# Shaping a minibinder against a DUF5615 protein

A phenylalanine on one of the target's helices stands out in a site rich in arginines, with hydrophobic strand residues nearby. The target is a bacterial DUF5615 domain-containing protein, and the binder is a 71-residue minibinder.

Target sequence: MNLVADESLLGAIIDRLRADGHTVRAIRDTNGGAPDTDVLTIAVNEHAVLLTQDKDFGELVFRNRLTHTGIVLIRLTGMSADDRAQLVSEVIRDHANELPTAFTVVSNNGVRIRPVTPP

Starting binder sequence: SEEERILDEAFSGLGAAMHMRDDLGEVPSEKELKELMRRLKSMPFTKPYHREDAGFLEWFISIVIEEVESQ

Every structure and outcome here comes from computation, and none from measurement.

At the start, binder helix 1 meets target Lys55, Glu59, Arg63 and Arg75, while helix 3 lies across target Phe62 and the strands. Each candidate carries a mutation in the binder and is compared with the incumbent, the best design so far. A mutation is carried forward only when its candidate becomes the incumbent.

## The target-facing side of helix 3

Is p.Phe56Asp expected to increase affinity for the target? No; little change is expected. Binder Phe56 rests against target Gly58, Phe62, Phe103 and Arg114. Aspartate keeps the Phe62 contact and forms a salt bridge with Arg114, while binder Phe60 picks up Gly58 and Phe62. These gains may offset the missing ring.

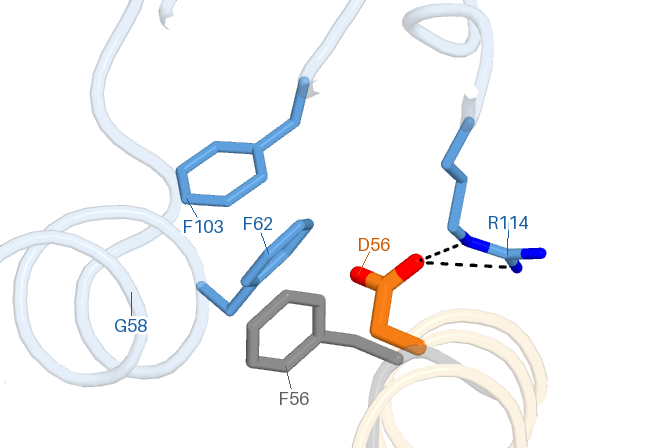
Binder p.Phe56Asp is shown with the old side chain in gray, the new one in orange, and target Gly58, Phe62, Phe103 and Arg114 in blue. Each close-up shows one of several predicted models, with close polar atoms joined by dashes; the description keeps to bonds found in a majority of the models.

Does p.Gly55Glu leave predicted binding increased, decreased or unchanged? Essentially unchanged. Binder Gly55 only grazes target Arg114, whereas glutamate pairs with its charge. The attraction may merely repay the cost of taking both groups partly out of water.

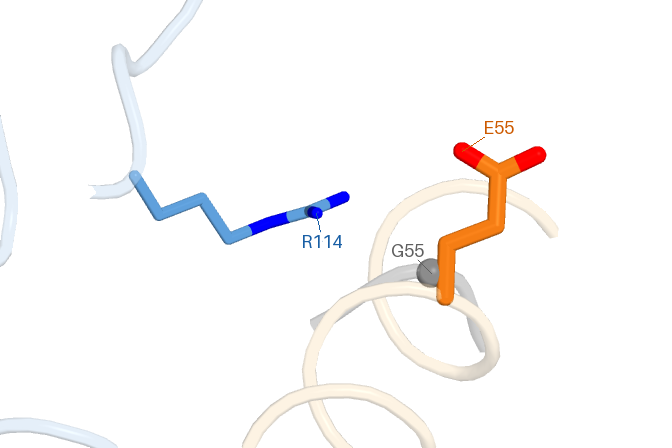
Binder p.Gly55Glu is shown with target Arg114.

Were the binder to carry p.Tyr49Phe, how would it fare? Likely on par with the incumbent. Both residues lie against target Arg65 and make a backbone hydrogen bond with it, which suggests that the tyrosine hydroxyl contributes little.

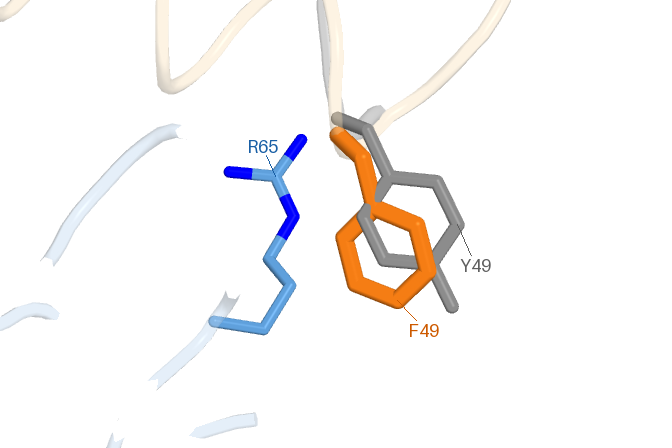
Binder p.Tyr49Phe appears beside target Arg65.

Is the p.Phe60Asp candidate predicted to lose affinity? Yes, a large loss is predicted. Binder Phe60 touches Leu73 on a target strand, but with aspartate the binder cannot be placed reliably. There are no new contacts to interpret, though a charge is probably costly in this hydrophobic setting.

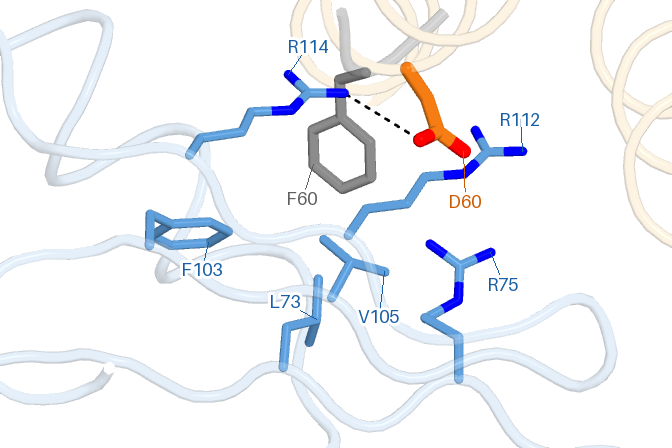
Binder p.Phe60Asp is drawn with target residues including Leu73, Arg75, Phe103 and Val105.

If p.Trp59Phe went into the binder, would the modelled complex be more or less stable? More stable, and this candidate becomes the incumbent. The smaller ring gives up target Phe103 but retains Val105, Arg112, Ile113 and Arg114.

Elsewhere, binder Asp22 and Glu52 gain salt bridges to target Arg75 and Arg114, respectively, and binder Ser62 gains a hydrogen bond to target Arg112. Less bulk may let the helices settle into a better position.

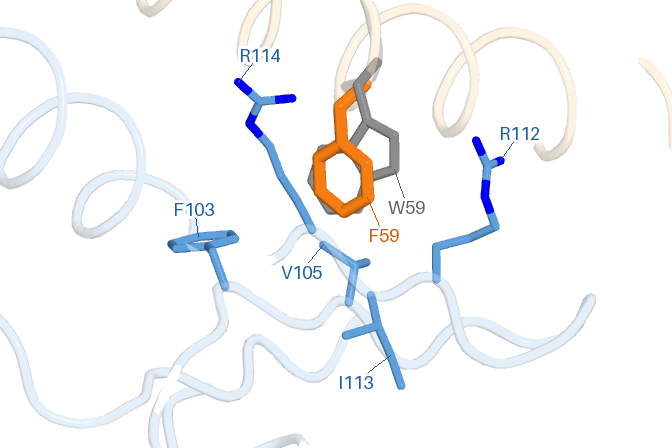
Binder p.Trp59Phe appears with target Phe103, Val105, Arg112, Ile113 and Arg114.

Might the p.Phe60Lys candidate be expected to bind more poorly? Yes, far poorer binding is expected. Replacing the ring that meets target Leu73 again leaves no trustworthy model of the complex. Since both signs of charge fare badly, the likely problem is burying any charge here.

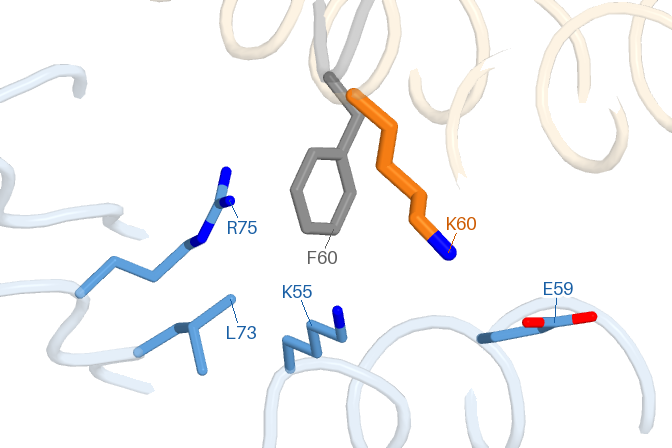
Binder p.Phe60Lys is shown with target Lys55, Glu59, Leu73 and Arg75.

## The target's helix and neighbouring strands

Is p.Phe11Glu expected to increase affinity? No; a decrease is expected. In the incumbent, Phe11 of helix 1 leans on target Arg63. Glutamate contacts target Phe62 instead, without pairing with the arginine. Some packing appears elsewhere, but binder Asp22 loses its bridge to target Arg75. This spot seems to prefer a ring, and nearby target Glu59 may discourage another acid.

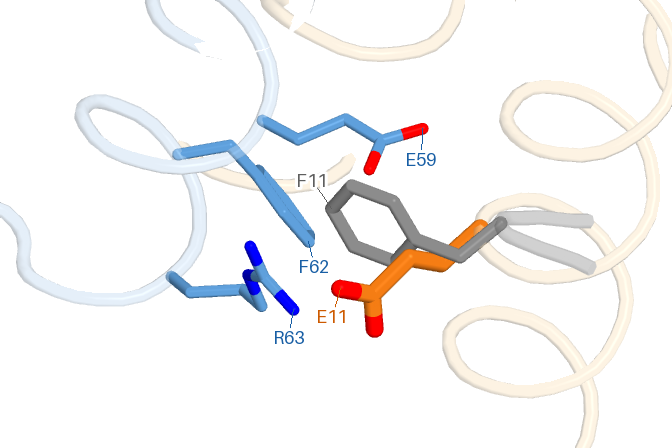
Binder p.Phe11Glu is drawn with target Glu59, Phe62 and Arg63.

Is predicted binding increased, decreased or unchanged by p.Phe59His? Sharply decreased. Binder Phe59 covers target Val105, Arg112, Ile113 and Arg114, whereas the histidine candidate has no dependable binding arrangement. Its smaller, more polar ring is presumably a poor match for the aliphatic residues and arginine stems.

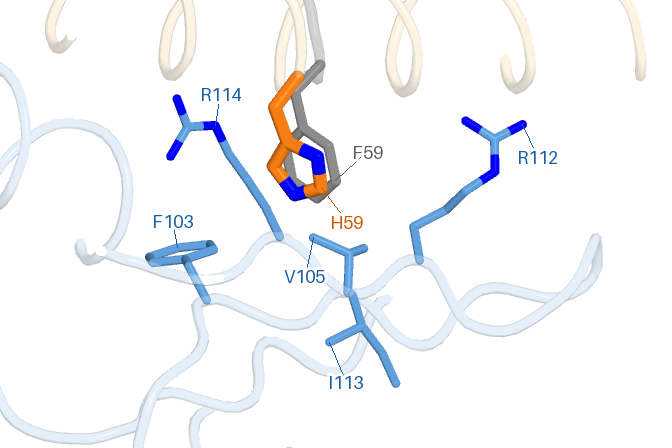
Binder p.Phe59His is shown with target Phe103, Val105, Arg112, Ile113 and Arg114.

How would a binder carrying p.Phe60Ser compare with the incumbent? Likely worse. Serine loses target Leu73 and finds no lasting partner. Binder Met18 and His19 gain contacts, but the bridge from binder Asp22 to target Arg75 disappears. The setback is milder than with either charge, plausibly because serine removes hydrophobic packing without also burying an ion.

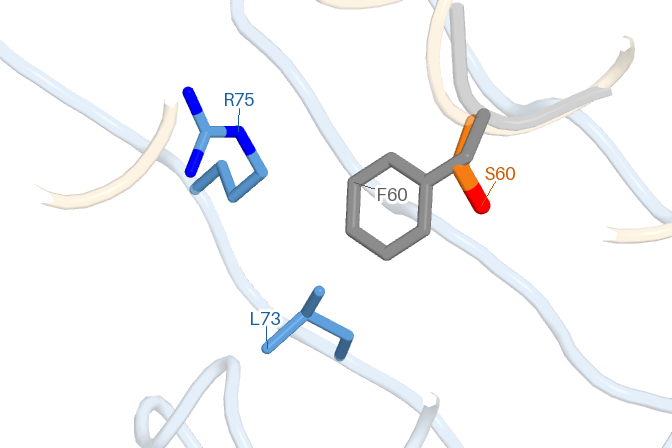
Binder p.Phe60Ser appears with target Leu73 and Arg75.

## The loops bordering the site

Is the p.Asp53Ala candidate predicted to lose affinity? No, it is predicted to gain affinity and becomes the incumbent. Asp53 on binder helix 3 forms a salt bridge with target Arg65, while alanine just brushes target Phe62. However, binder Glu52 now rests on Phe62, and binder Phe60 reaches target Val105. Better neighbouring packing and alanine's preference for helices may outweigh the lost bridge.

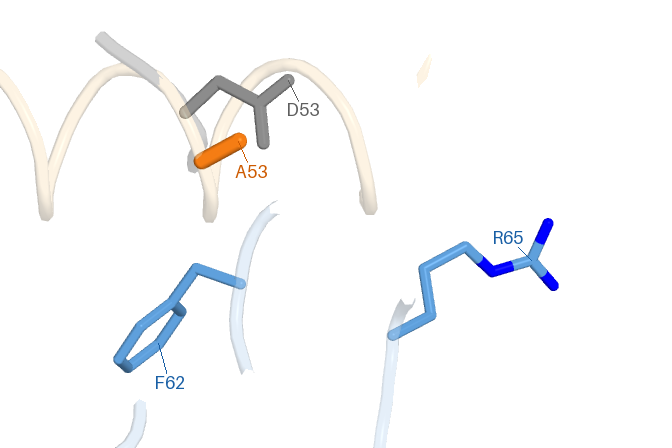
Binder p.Asp53Ala is drawn with target Phe62 and Arg65.

With p.Glu66Ile, would the modelled complex be more or less stable? About equally stable. Near the end of helix 3, a salt bridge to target Arg112 gives way to packing against target Asn109, which also gains a hydrogen bond from binder Ser70. Binder Asp22 and Phe60 lose their links to target Arg75 and Val105, respectively. The exchanges appear to cancel.

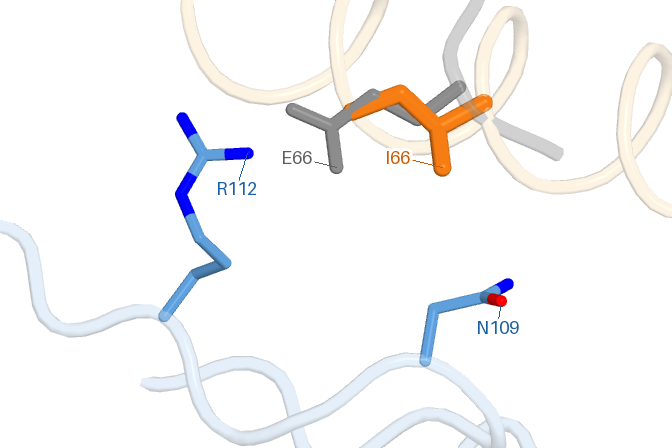
Binder p.Glu66Ile is shown with target Asn109 and Arg112.

## The hydrophobic face and target Arg75

Might the p.Phe11Trp candidate be expected to bind more poorly? No; better binding is expected, and it becomes the incumbent. Binder Phe11 by now touches target Glu59, Phe62 and Arg63, and tryptophan extends that coverage to Gly58. Target Arg114 gains packing from binder Phe56 while losing its bridge to binder Glu52. The broader ring probably covers the target helix more fully.

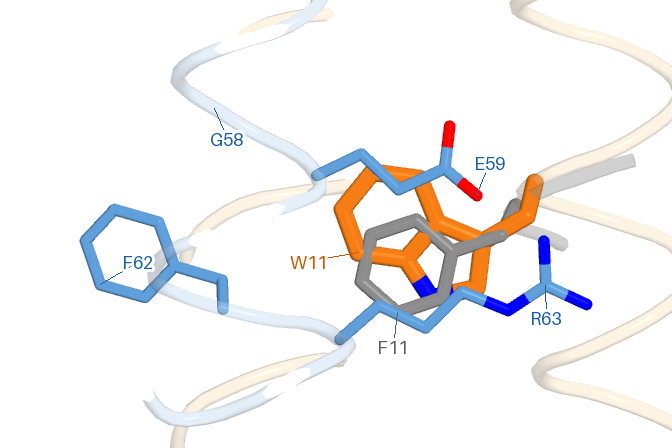
Binder p.Phe11Trp appears with target Gly58, Glu59, Phe62 and Arg63.

Is p.Phe60Met expected to increase affinity? Yes, an increase is expected, and the mutation is carried forward. In the incumbent, Phe60 contacts target Leu73, Arg75 and Val105, while methionine retains only Val105. The contacts alone do not explain the gain. A flexible hydrophobic chain may fit with less strain than a rigid ring.

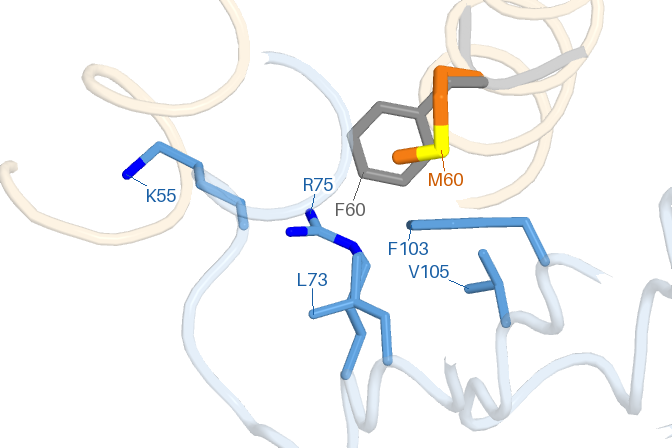
Binder p.Phe60Met is drawn with target Lys55, Leu73, Arg75, Phe103 and Val105.

Does p.Glu67Ala raise predicted binding, lower it or leave it alone? It lowers it. Glu67 on binder helix 3 forms a salt bridge with target Arg75, whereas alanine scarcely reaches target Asn109. Binder Asp22 also loses its bridge to Arg75, and a new backbone hydrogen bond between binder Gly55 and target Arg114 apparently cannot compensate.

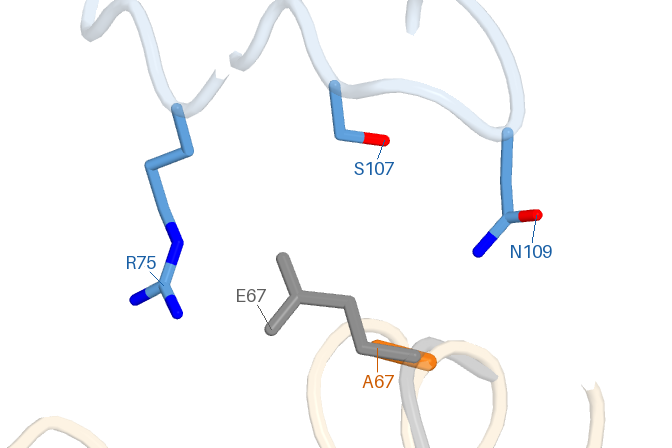
Binder p.Glu67Ala is shown with target Arg75, Ser107 and Asn109.

Were the binder to carry p.Phe56Thr, how would it fare? Likely far worse than the incumbent. Threonine keeps target Phe62 and Phe103 but loses Gly58 and Arg114. Among other shifts, binder Trp11 leaves Phe62 and binder Met60 leaves target Val105.

Size alone is an unlikely explanation, because aspartate is tolerated here in the starting design. Phenylalanine and aspartate both engage Arg114, which may be what matters, although the two mutations enter different incumbents.

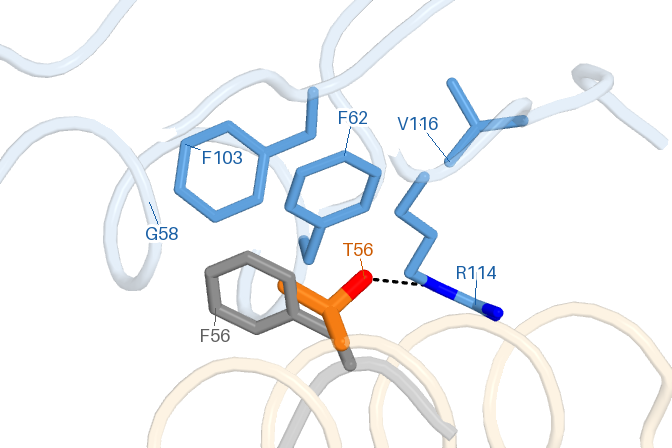
Binder p.Phe56Thr appears with target Gly58, Phe62, Phe103, Arg114 and Val116.

Is the p.Asp22Tyr candidate predicted to lose affinity? Yes, a loss is predicted. On helix 1, tyrosine lies against target Arg75 in place of aspartate's salt bridge. That arginine also loses its packing with binder Met18 and its bridge to binder Glu67. A bulky neutral ring seems to disrupt this cluster.

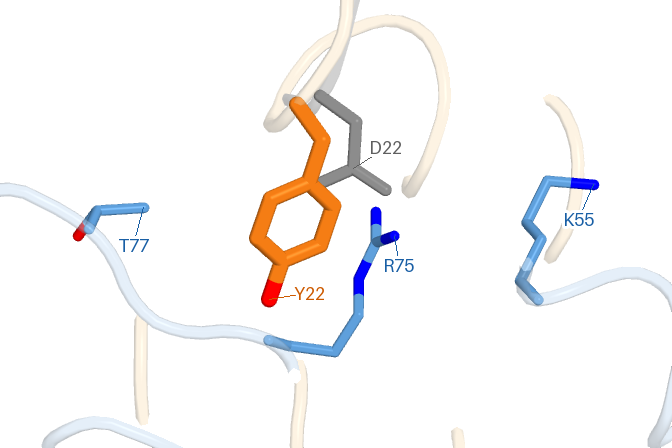
Binder p.Asp22Tyr is drawn with target Lys55, Arg75 and Thr77.

## The whole interface

The best design carries p.Phe11Trp + p.Asp53Ala + p.Trp59Phe + p.Phe60Met and is predicted to bind far better than the start.

Final binder sequence: SEEERILDEAWSGLGAAMHMRDDLGEVPSEKELKELMRRLKSMPFTKPYHREAAGFLEFMISIVIEEVESQ

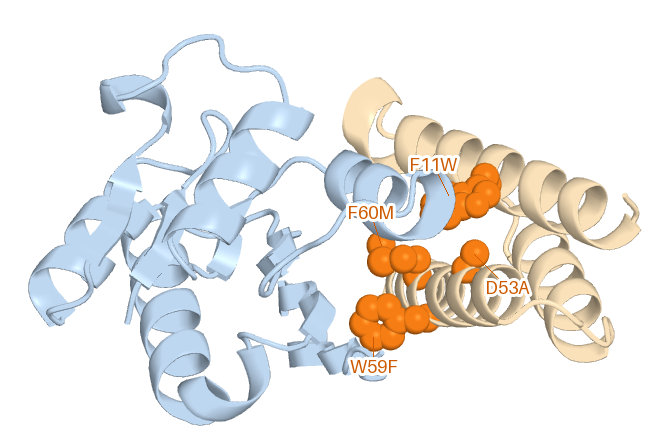
The final complex is shown with the target in pale blue, the binder in pale orange, and side chains that differ from the start as orange spheres.

The predictions favor a hydrophobic face built on binder positions 11, 56, 59 and 60, where fit counts for more than bulk. Tryptophan suits position 11 against the target helix, while phenylalanine at 59 and methionine at 60 suit the strands. Position 56 appears to need a side chain that engages target Arg114, as phenylalanine does.

Around that face, they favor acids at binder positions 22 and 67 to pair with target Arg75, and alanine over aspartate at 53. The mutations tried at 49, 55 and 66 make little difference, so an added salt bridge is no guarantee of improvement. They argue against charged or small polar residues at 60, histidine at 59, threonine at 56, glutamate at 11, and removing either acidic partner of target Arg75.